Nanobody swaps against a bacterial Killer protein

The surface that this nanobody came to cover on its target, the bacterial Killer protein, was largely helix, with neighbouring loops and a small piece of strand. It offered a mixture of basic, acidic and aromatic side chains. Every structure and binding call here came from computation, and none was measured.

Target sequence, possibly one domain of the protein: MIKSFRHKGLRVFFETSSTRGINAAHAPRLKRQLFALDEAKIPTDMDIPGYHLHELKGDLAGHWSIRVSGNWRMTFRFDGEDAELIDYQDYH

Starting nanobody (VHH): QVQLQESGGGLVQPGGSLRLSCAASGFTFSNEWMYWVRQAPEKGLEWVSTILRSGKRKYYKESVKGRFTVSRDNAKNTLYLQMNSLKPEDAAQYYCATLLMISSYEDKEYRGQGTQVTVSS

In silico complex, binder last:
């Protein structure tokens, strides 16, 4: 279950479907990924073809990354069965 | 090949109830999240409700909470919306929808033709 967001625009999108704080072209992808993440109980539940799930290292150790589009990534961590600190950003 | 067909719309008095149905085919229904959107005349599409794959997790637009109930029957490939205490502001064309992954890099939204809900004031 999703419990918290780091990205404000993505949180508003999840709660209201407003695309004002995200790239509107990513909206179908982000919606599907957020629904998957909300049902996920462990990080490997996000090991879905095309998402390129991998664990992050360094300052984000314990966080996971999936690919939205191009260089854009969604990142998150798990606390028990809950996803938290969900972020969305361009890594280039 | 993906088909979504809504039914159950009609004319109802304020405070009345309707139950919408959505018959789905052409994809594995139990693997997909389903949602309802609506469109009133001269307005954009408005998200109403989402139900996750198992039917255990449900989300609602604030203005419909406590009045609308989304449900699904995965054995019958059918999505439902029970609408109680209907208000004039709920009058709209109602669509069921889903997002399908059509490639490794692309998701596509599918919507049915819709069913009309009219609330007489």
């Amino acid at each position: 279950m999703i419990k918290s967001f780091r990205h404000k625009g993505l949180r508003v999108f999840f709660e209201t479907s407003s695309t004002r704080g995200i790239n509107a072209a990513h909206a179908p992808r982000l919606k599907r990924q957020l629904f998957a993440l909300d049902e996920a109980k462990i990080p490997t539940d996000m090991d879905i073809p095309g998402y390129h799930l991998h664990e992050l290292k360094g300052d984000l150790a314990g966080h996971w990354s999936i690919r939205v589009s191009g260089n854009w990534r969604m990142t998150f961590r798990f606390d028990g069965e809950d996803a938290e600190l969900i972020d969305y950003q361009d890594y280039h | 090949q993906v088909q979504l067909q809504e039914s159950g719309g009609g004319l109802v008095q304020p405070g009345g109830s309707l139950r919408l149905s959505c018959a789905a085919s052409g994809f594995t229904f139990s693997n997909e999240w389903m949602y309802w959107v609506r469109q009133a005349p001269e307005k954009g599409l408005e998200w109403v409700s989402t139900i996750l794959r198992s039917g255990k997790r449900k989300y609602y637009k604030e203005s419909v909470k406590g009045r609308f109930t989304v449900s699904r029957d995965n054995a019958k490939n059918t999505l439902y919306l029970q609408m109680n205490s209907l208000k004039p502001e709920d009058a709209a064309q109602y669509y069921c929808a889903t997002l399908l992954m059509i490639s490794s890099y692309e998701d596509k939204e599918y919507r049915g033709q819709g069913t009309q809900v009219t609330v007489s004031s």

Numbering ran sequentially along each chain, without an antibody scheme. The target's helices supplied F14, E15, T16, P28, R29, K31, R32, F35, D38 and E39 to the site. Its loops added M1, S17 and the stretch from I48 to H52, and a strand added R67. The starting nanobody could not be placed on the target with confidence. Each mutant carried one swap, made in the best design so far.

Mutant 1. R57Y, in the binder's CDR2, was worth a look because it was predicted to impair binding. The swap replaced a flexible, positive side chain with a neutral aromatic one. Neither version had a reliable placement, so contacts could not explain the loss. The starting design was kept.

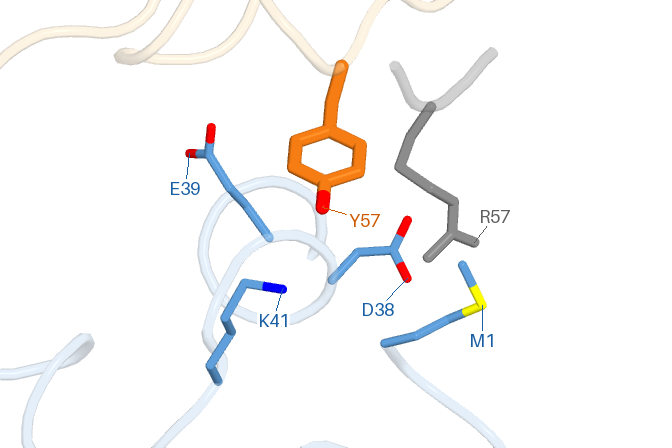
R57Y near target M1, D38, E39 and K41, with the old side chain gray, the new one orange and target residues blue. Here and below, any dashes link polar atoms that lie close in one sampled model; some don't hold up in repeat predictions, and the text doesn't count them.

Mutant 2. The L99V swap in CDR3 was predicted to leave the binder better able to bind the target. The complex now took a definite arrangement, with V99 against target P28 and R32 and a backbone hydrogen bond to R32. The shorter, branched valine may have fitted more easily against this helix, although there were no trustworthy leucine contacts to compare. L99V was carried forward.

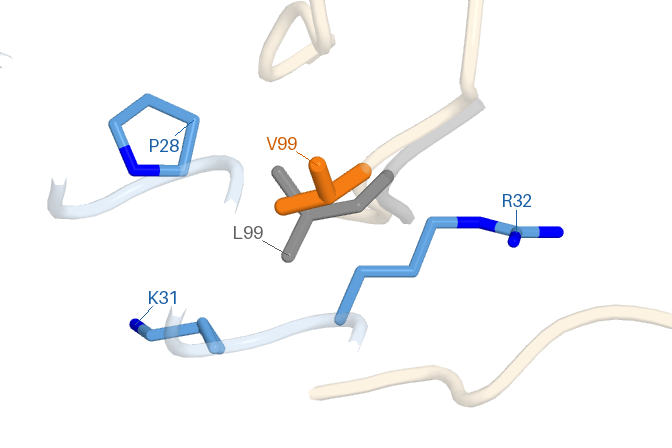
L99V beside target P28, K31 and R32.

Mutant 3. Scored S104D, in CDR3. Predicted verdict: about neutral. Serine had made a backbone hydrogen bond to target R29, and aspartate preserved it while also touching target G50. Neither the added contact nor the negative charge brought a clear benefit, so serine stayed.

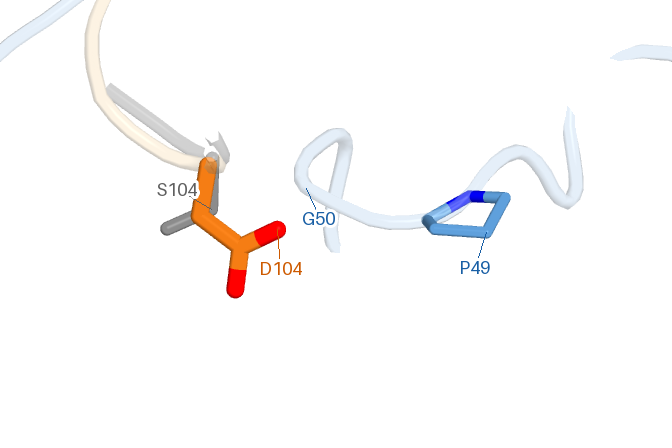
S104D with target P49 and G50.

Mutant 4. Tried D107Y, in CDR3; the binder was now predicted to bind far less readily. D107 had rested against target P28 and R29 and formed a salt bridge with R29. With tyrosine, the binder had no dependable position on the target. Loss of the charge pair was a likely cause, perhaps compounded by the bulky ring. Aspartate was retained.

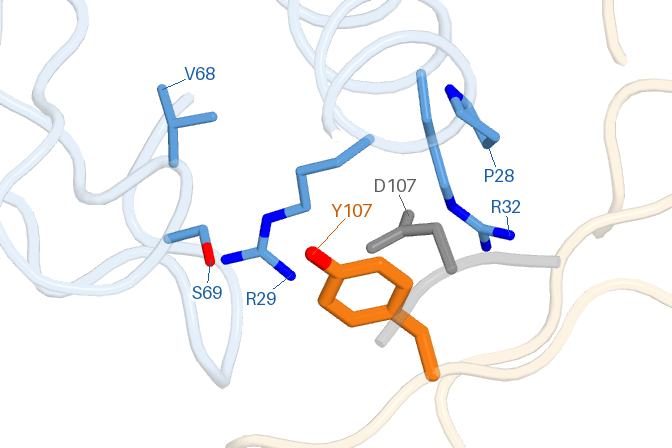
D107Y with target P28, R29, R32, V68 and S69.

Mutant 5. S104G, in CDR3, merited a note because it left predicted binding about where it was. Glycine has no side chain, yet the backbone hydrogen bond to target R29 survived. This suggested that the serine hydroxyl contributed little and that the main chain did the work here. The swap was not adopted.

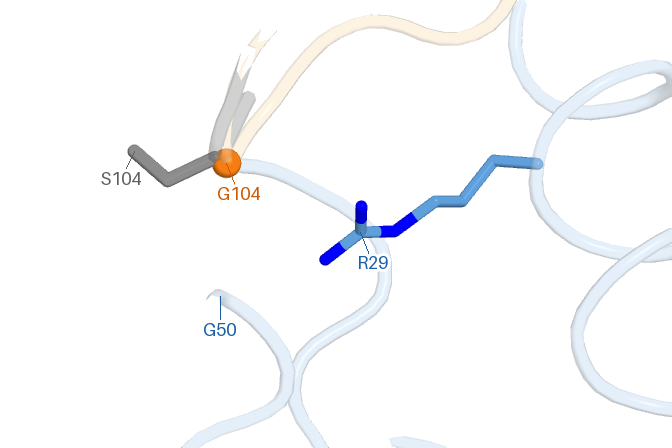
S104G near target R29 and G50.

Mutant 6. The T50L mutant, altered in CDR2, was expected to be less able to bind the target. T50 had lain against the ring of target F35, whereas the leucine version could not be placed reliably. Leucine is more hydrophobic but also larger, and the space beside that ring may have been too tight for it. Threonine stayed.

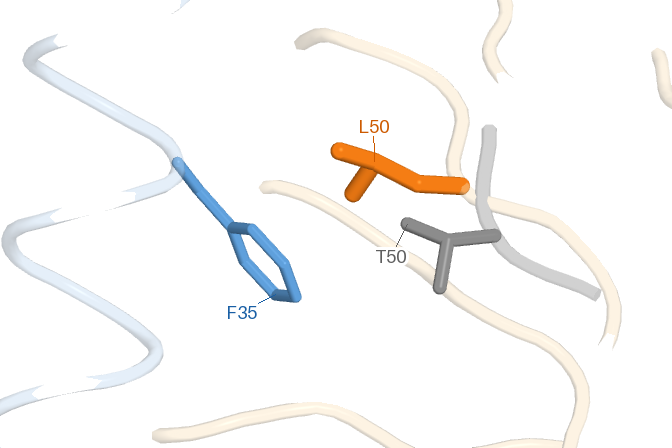
T50L beside target F35.

Mutant 7. Scored R57Y again, now with V99 present. Predicted verdict: a large loss. This time the CDR2 arginine had identifiable partners, touching target M1 and forming a salt bridge with target D38. The tyrosine mutant had no convincing placement, plausibly because a neutral ring could not replace that charge pair. The swap was dropped.

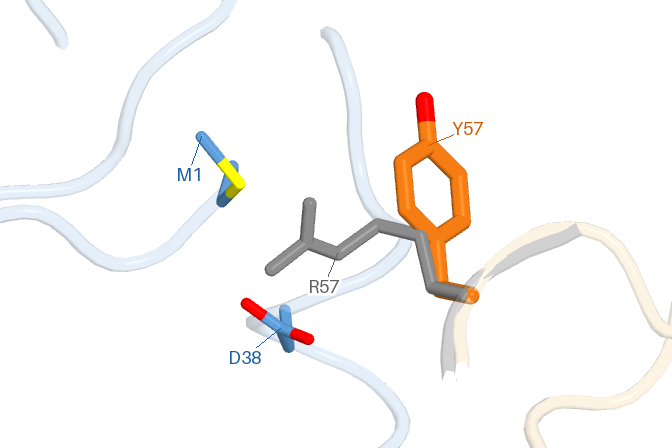
R57Y laid onto the earlier design's pose, with target M1 and D38.

Mutant 8. Tried R53Y, in CDR2; the modelled binder now bound much less readily. R53 had engaged target E39 through a salt bridge, close packing and a backbone hydrogen bond. With tyrosine, the arrangement of the complex became uncertain. This acidic part of the helix appeared to favor a positive partner, and arginine was kept.

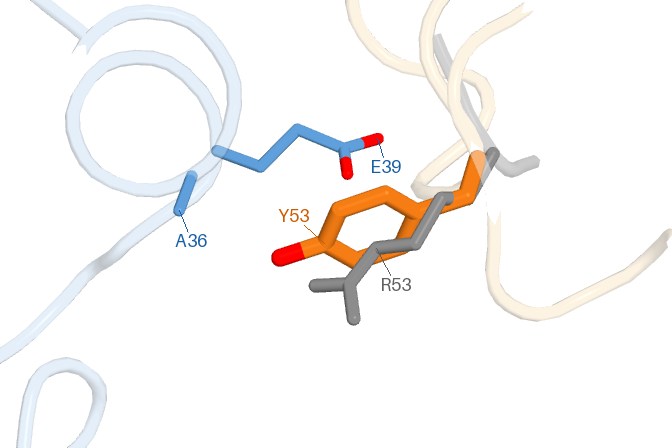
R53Y overlaid on the earlier design's pose, near target A36 and E39.

Mutant 9. R53H, at the same CDR2 position, was worth a look because it sharply impaired predicted binding. Where arginine had paired with target E39, histidine left the binder without a reliable placement. Histidine is shorter and mostly uncharged near neutral pH, so it probably offered neither the reach nor the charge needed. R53 stayed.

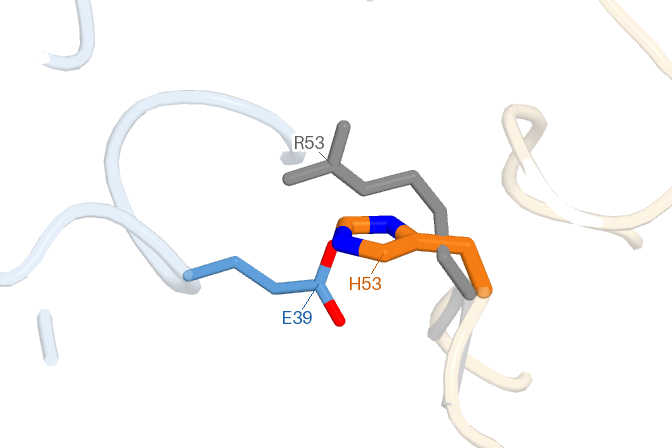
R53H laid onto the earlier design's pose, beside target E39.

Mutant 10. The R57L swap in CDR2 was predicted to leave the binder far less able to bind. Arginine's contacts with target M1 and D38 gave way to a complex that could not be modelled with confidence. Leucine could in principle pack against a methionine, but it could not form a salt bridge, which again pointed to the pairing with D38. The swap was discarded.

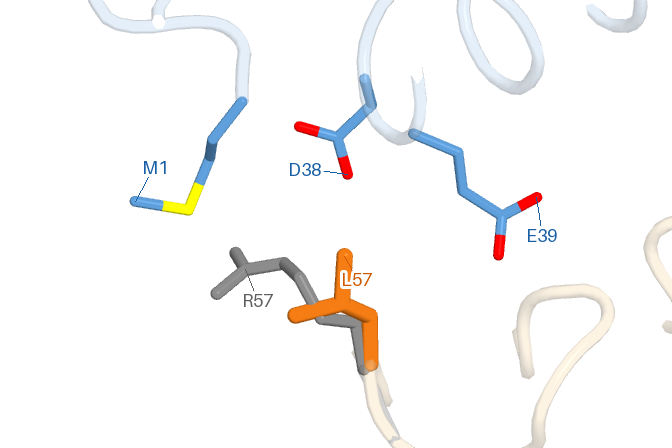
R57L overlaid on the earlier design's pose, with target M1, D38 and E39.

Mutant 11. Scored V99A, in CDR3. Computed verdict: about neutral. Alanine gave up valine's packing against target R32 but kept the backbone hydrogen bond to it and the contact with target P28. A small side chain therefore seemed sufficient here. The best design so far kept valine.

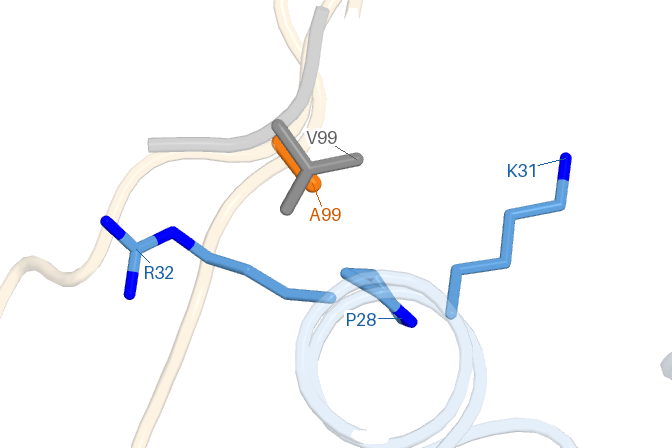
V99A with target P28, K31 and R32.

Mutant 12. Tried V99Y, in CDR3; the binder was now expected to bind less readily. Tyrosine preserved valine's contacts with target P28 and R32 and also reached target K31, so the contacts alone did not explain the loss. Valine and alanine had fared best here, suggesting a preference for compact residues. Size was probably not the whole explanation, since tyrosine allowed a defined complex and leucine had not. Valine stayed.

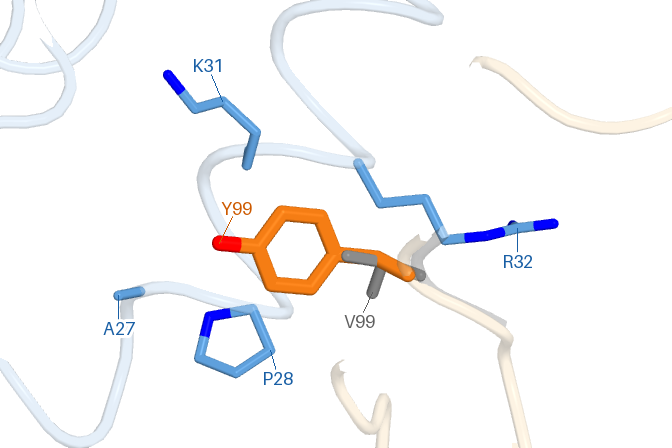
V99Y near target A27, P28, K31 and R32.

Mutant 13. M101Q, in CDR3, merited a note because it improved predicted binding. Methionine had leaned on target R32 and Y51. Glutamine kept the R32 contact, left Y51 and formed a hydrogen bond to the backbone of target P49. Its amide can donate a hydrogen bond, which methionine's similarly long side chain cannot, and this probably suited the target loop. M101Q was carried forward with L99V.

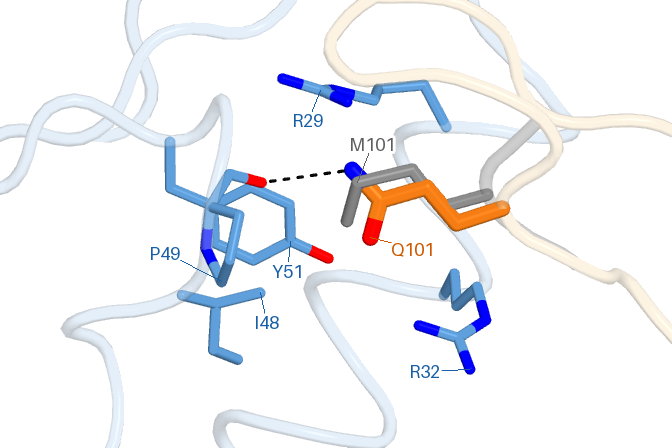
M101Q with target R29, R32, I48, P49 and Y51.

Mutant 14. The CDR3 swap S104D, repeated with Q101 present, was predicted to leave the binder about as able to bind as before. Aspartate again held the backbone hydrogen bond to target R29 and added contact with target G50. The nearby glutamine had not made it more useful, and serine was kept.

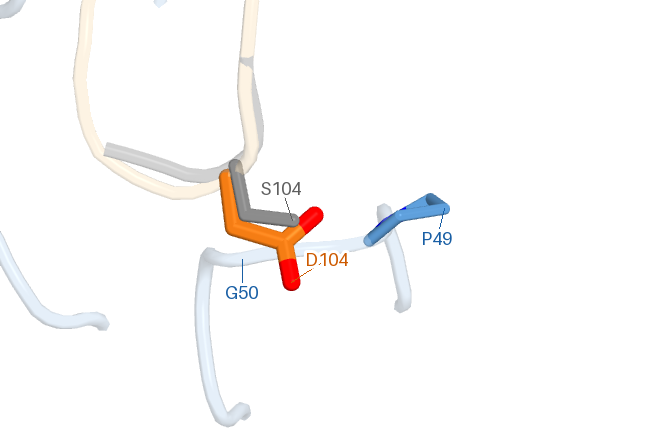
S104D beside target P49 and G50.

Mutant 15. Scored R57N, in CDR2. Predicted verdict: loss. In the best design so far, R57 touched target M1 and held target D38 by both a salt bridge and a hydrogen bond to its backbone. Asparagine made no lasting contact with the target. Polarity without arginine's length and charge seemed insufficient, and the swap was dropped.

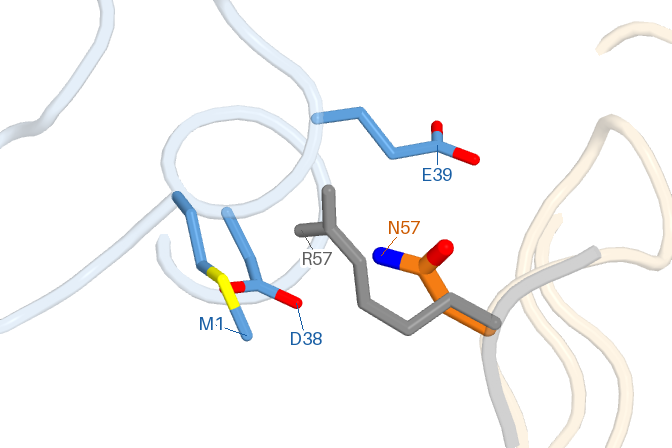
R57N near target M1, D38 and E39.

Mutant 16. Tried W33L, in CDR1; the binder was now predicted to bind far more readily. Tryptophan had spread across target R32, F35, A36 and E39 and hydrogen-bonded to E39, while leucine touched only F35. Elsewhere, binder R57 gained packing against target D38 and binder Y59 against target F35, although binder R53 lost its backbone hydrogen bond to target E39. The large indole may have kept CDR2 from settling against the helix, so that a smaller residue improved the fit of its neighbours. W33L was carried forward with the earlier swaps.

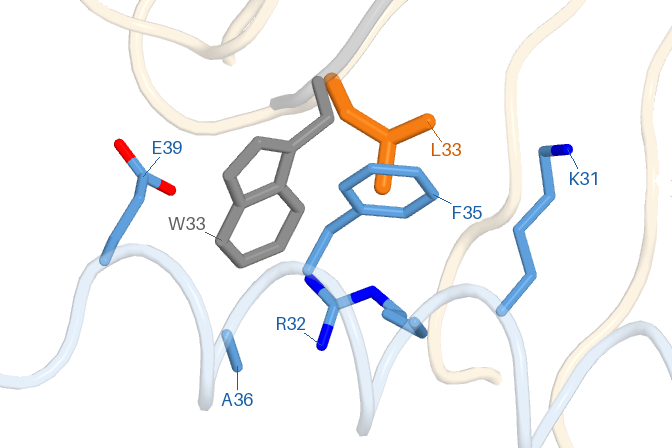
W33L with target K31, R32, F35, A36 and E39.

Mutant 17. S104D, in CDR3, was worth another look with L33 present, and it scarcely moved predicted binding. Serine and aspartate both made the backbone hydrogen bond to target R29, and aspartate's extra contact with target G50 again brought no evident advantage. Serine remained.

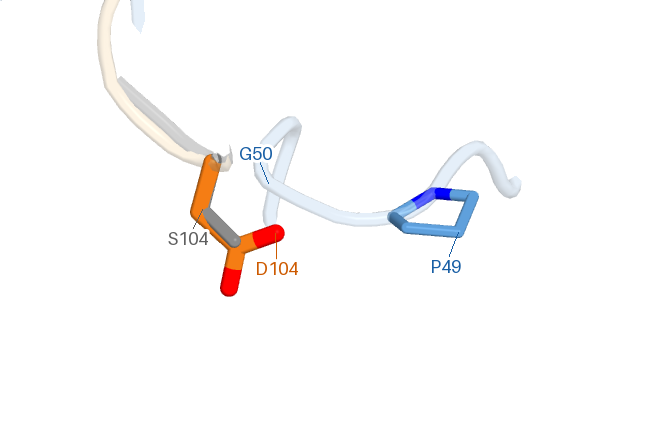
S104D near target P49 and G50.

Mutant 18. The CDR2 swap R53Y, repeated in the L33 design, was expected to leave the binder far less able to bind. This time the complex stayed defined. Tyrosine still lay against target E39, but the salt bridge was gone, and binder R57 lost touch with target M1. Packing alone apparently could not substitute for the charge pair. Arginine was retained.

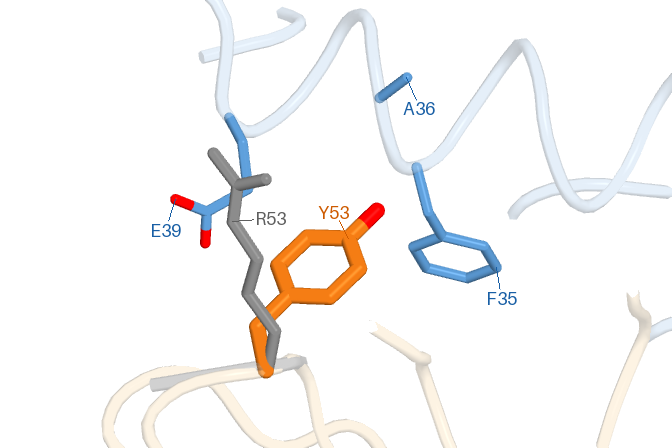
R53Y with target F35, A36 and E39.

The best design overall combined W33L, L99V and M101Q. It was predicted to bind far better than the starting nanobody, and its interface was modelled with confidence.

Final nanobody: QVQLQESGGGLVQPGGSLRLSCAASGFTFSNELMYWVRQAPEKGLEWVSTILRSGKRKYYKESVKGRFTVSRDNAKNTLYLQMNSLKPEDAAQYYCATVLQISSYEDKEYRGQGTQVTVSS

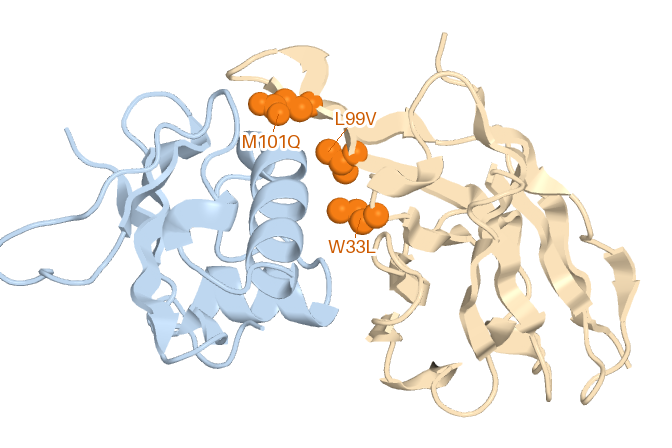
The whole final complex, with the target pale blue, the binder pale orange and the side chains changed by W33L, L99V and M101Q as orange spheres.

Taken together, the predictions favored a binder that matched the charges on both sides of target F35. On the acidic side, binder R53 and R57 paired with target E39 and D38, respectively, and no replacement tried matched arginine. On the basic side, binder D107 paired with target R29. Between them, target F35 was met by binder L33, T50, L52 and Y59, with leucine preferred to tryptophan at position 33 and threonine to leucine at position 50.

In CDR3, the predictions favored a compact valine or alanine at binder position 99 and a glutamine at 101 that could hydrogen-bond to the target's loop backbone. Position 104 bonded through its main chain and accepted serine, glycine or aspartate. Other modelled contacts were never tested by a swap, including binder E32 with target R32, binder Y35 with target K31, framework W47 with target T16 and S17, and binder Y105 with target H52 and R67.

The predictions argued against removing the charges at binder positions 53, 57 and 107, and against the bulkier residues tried at 33, 50 and 99. They favored intact salt bridges and modestly sized side chains against the target helix, even where a larger residue touched more of it.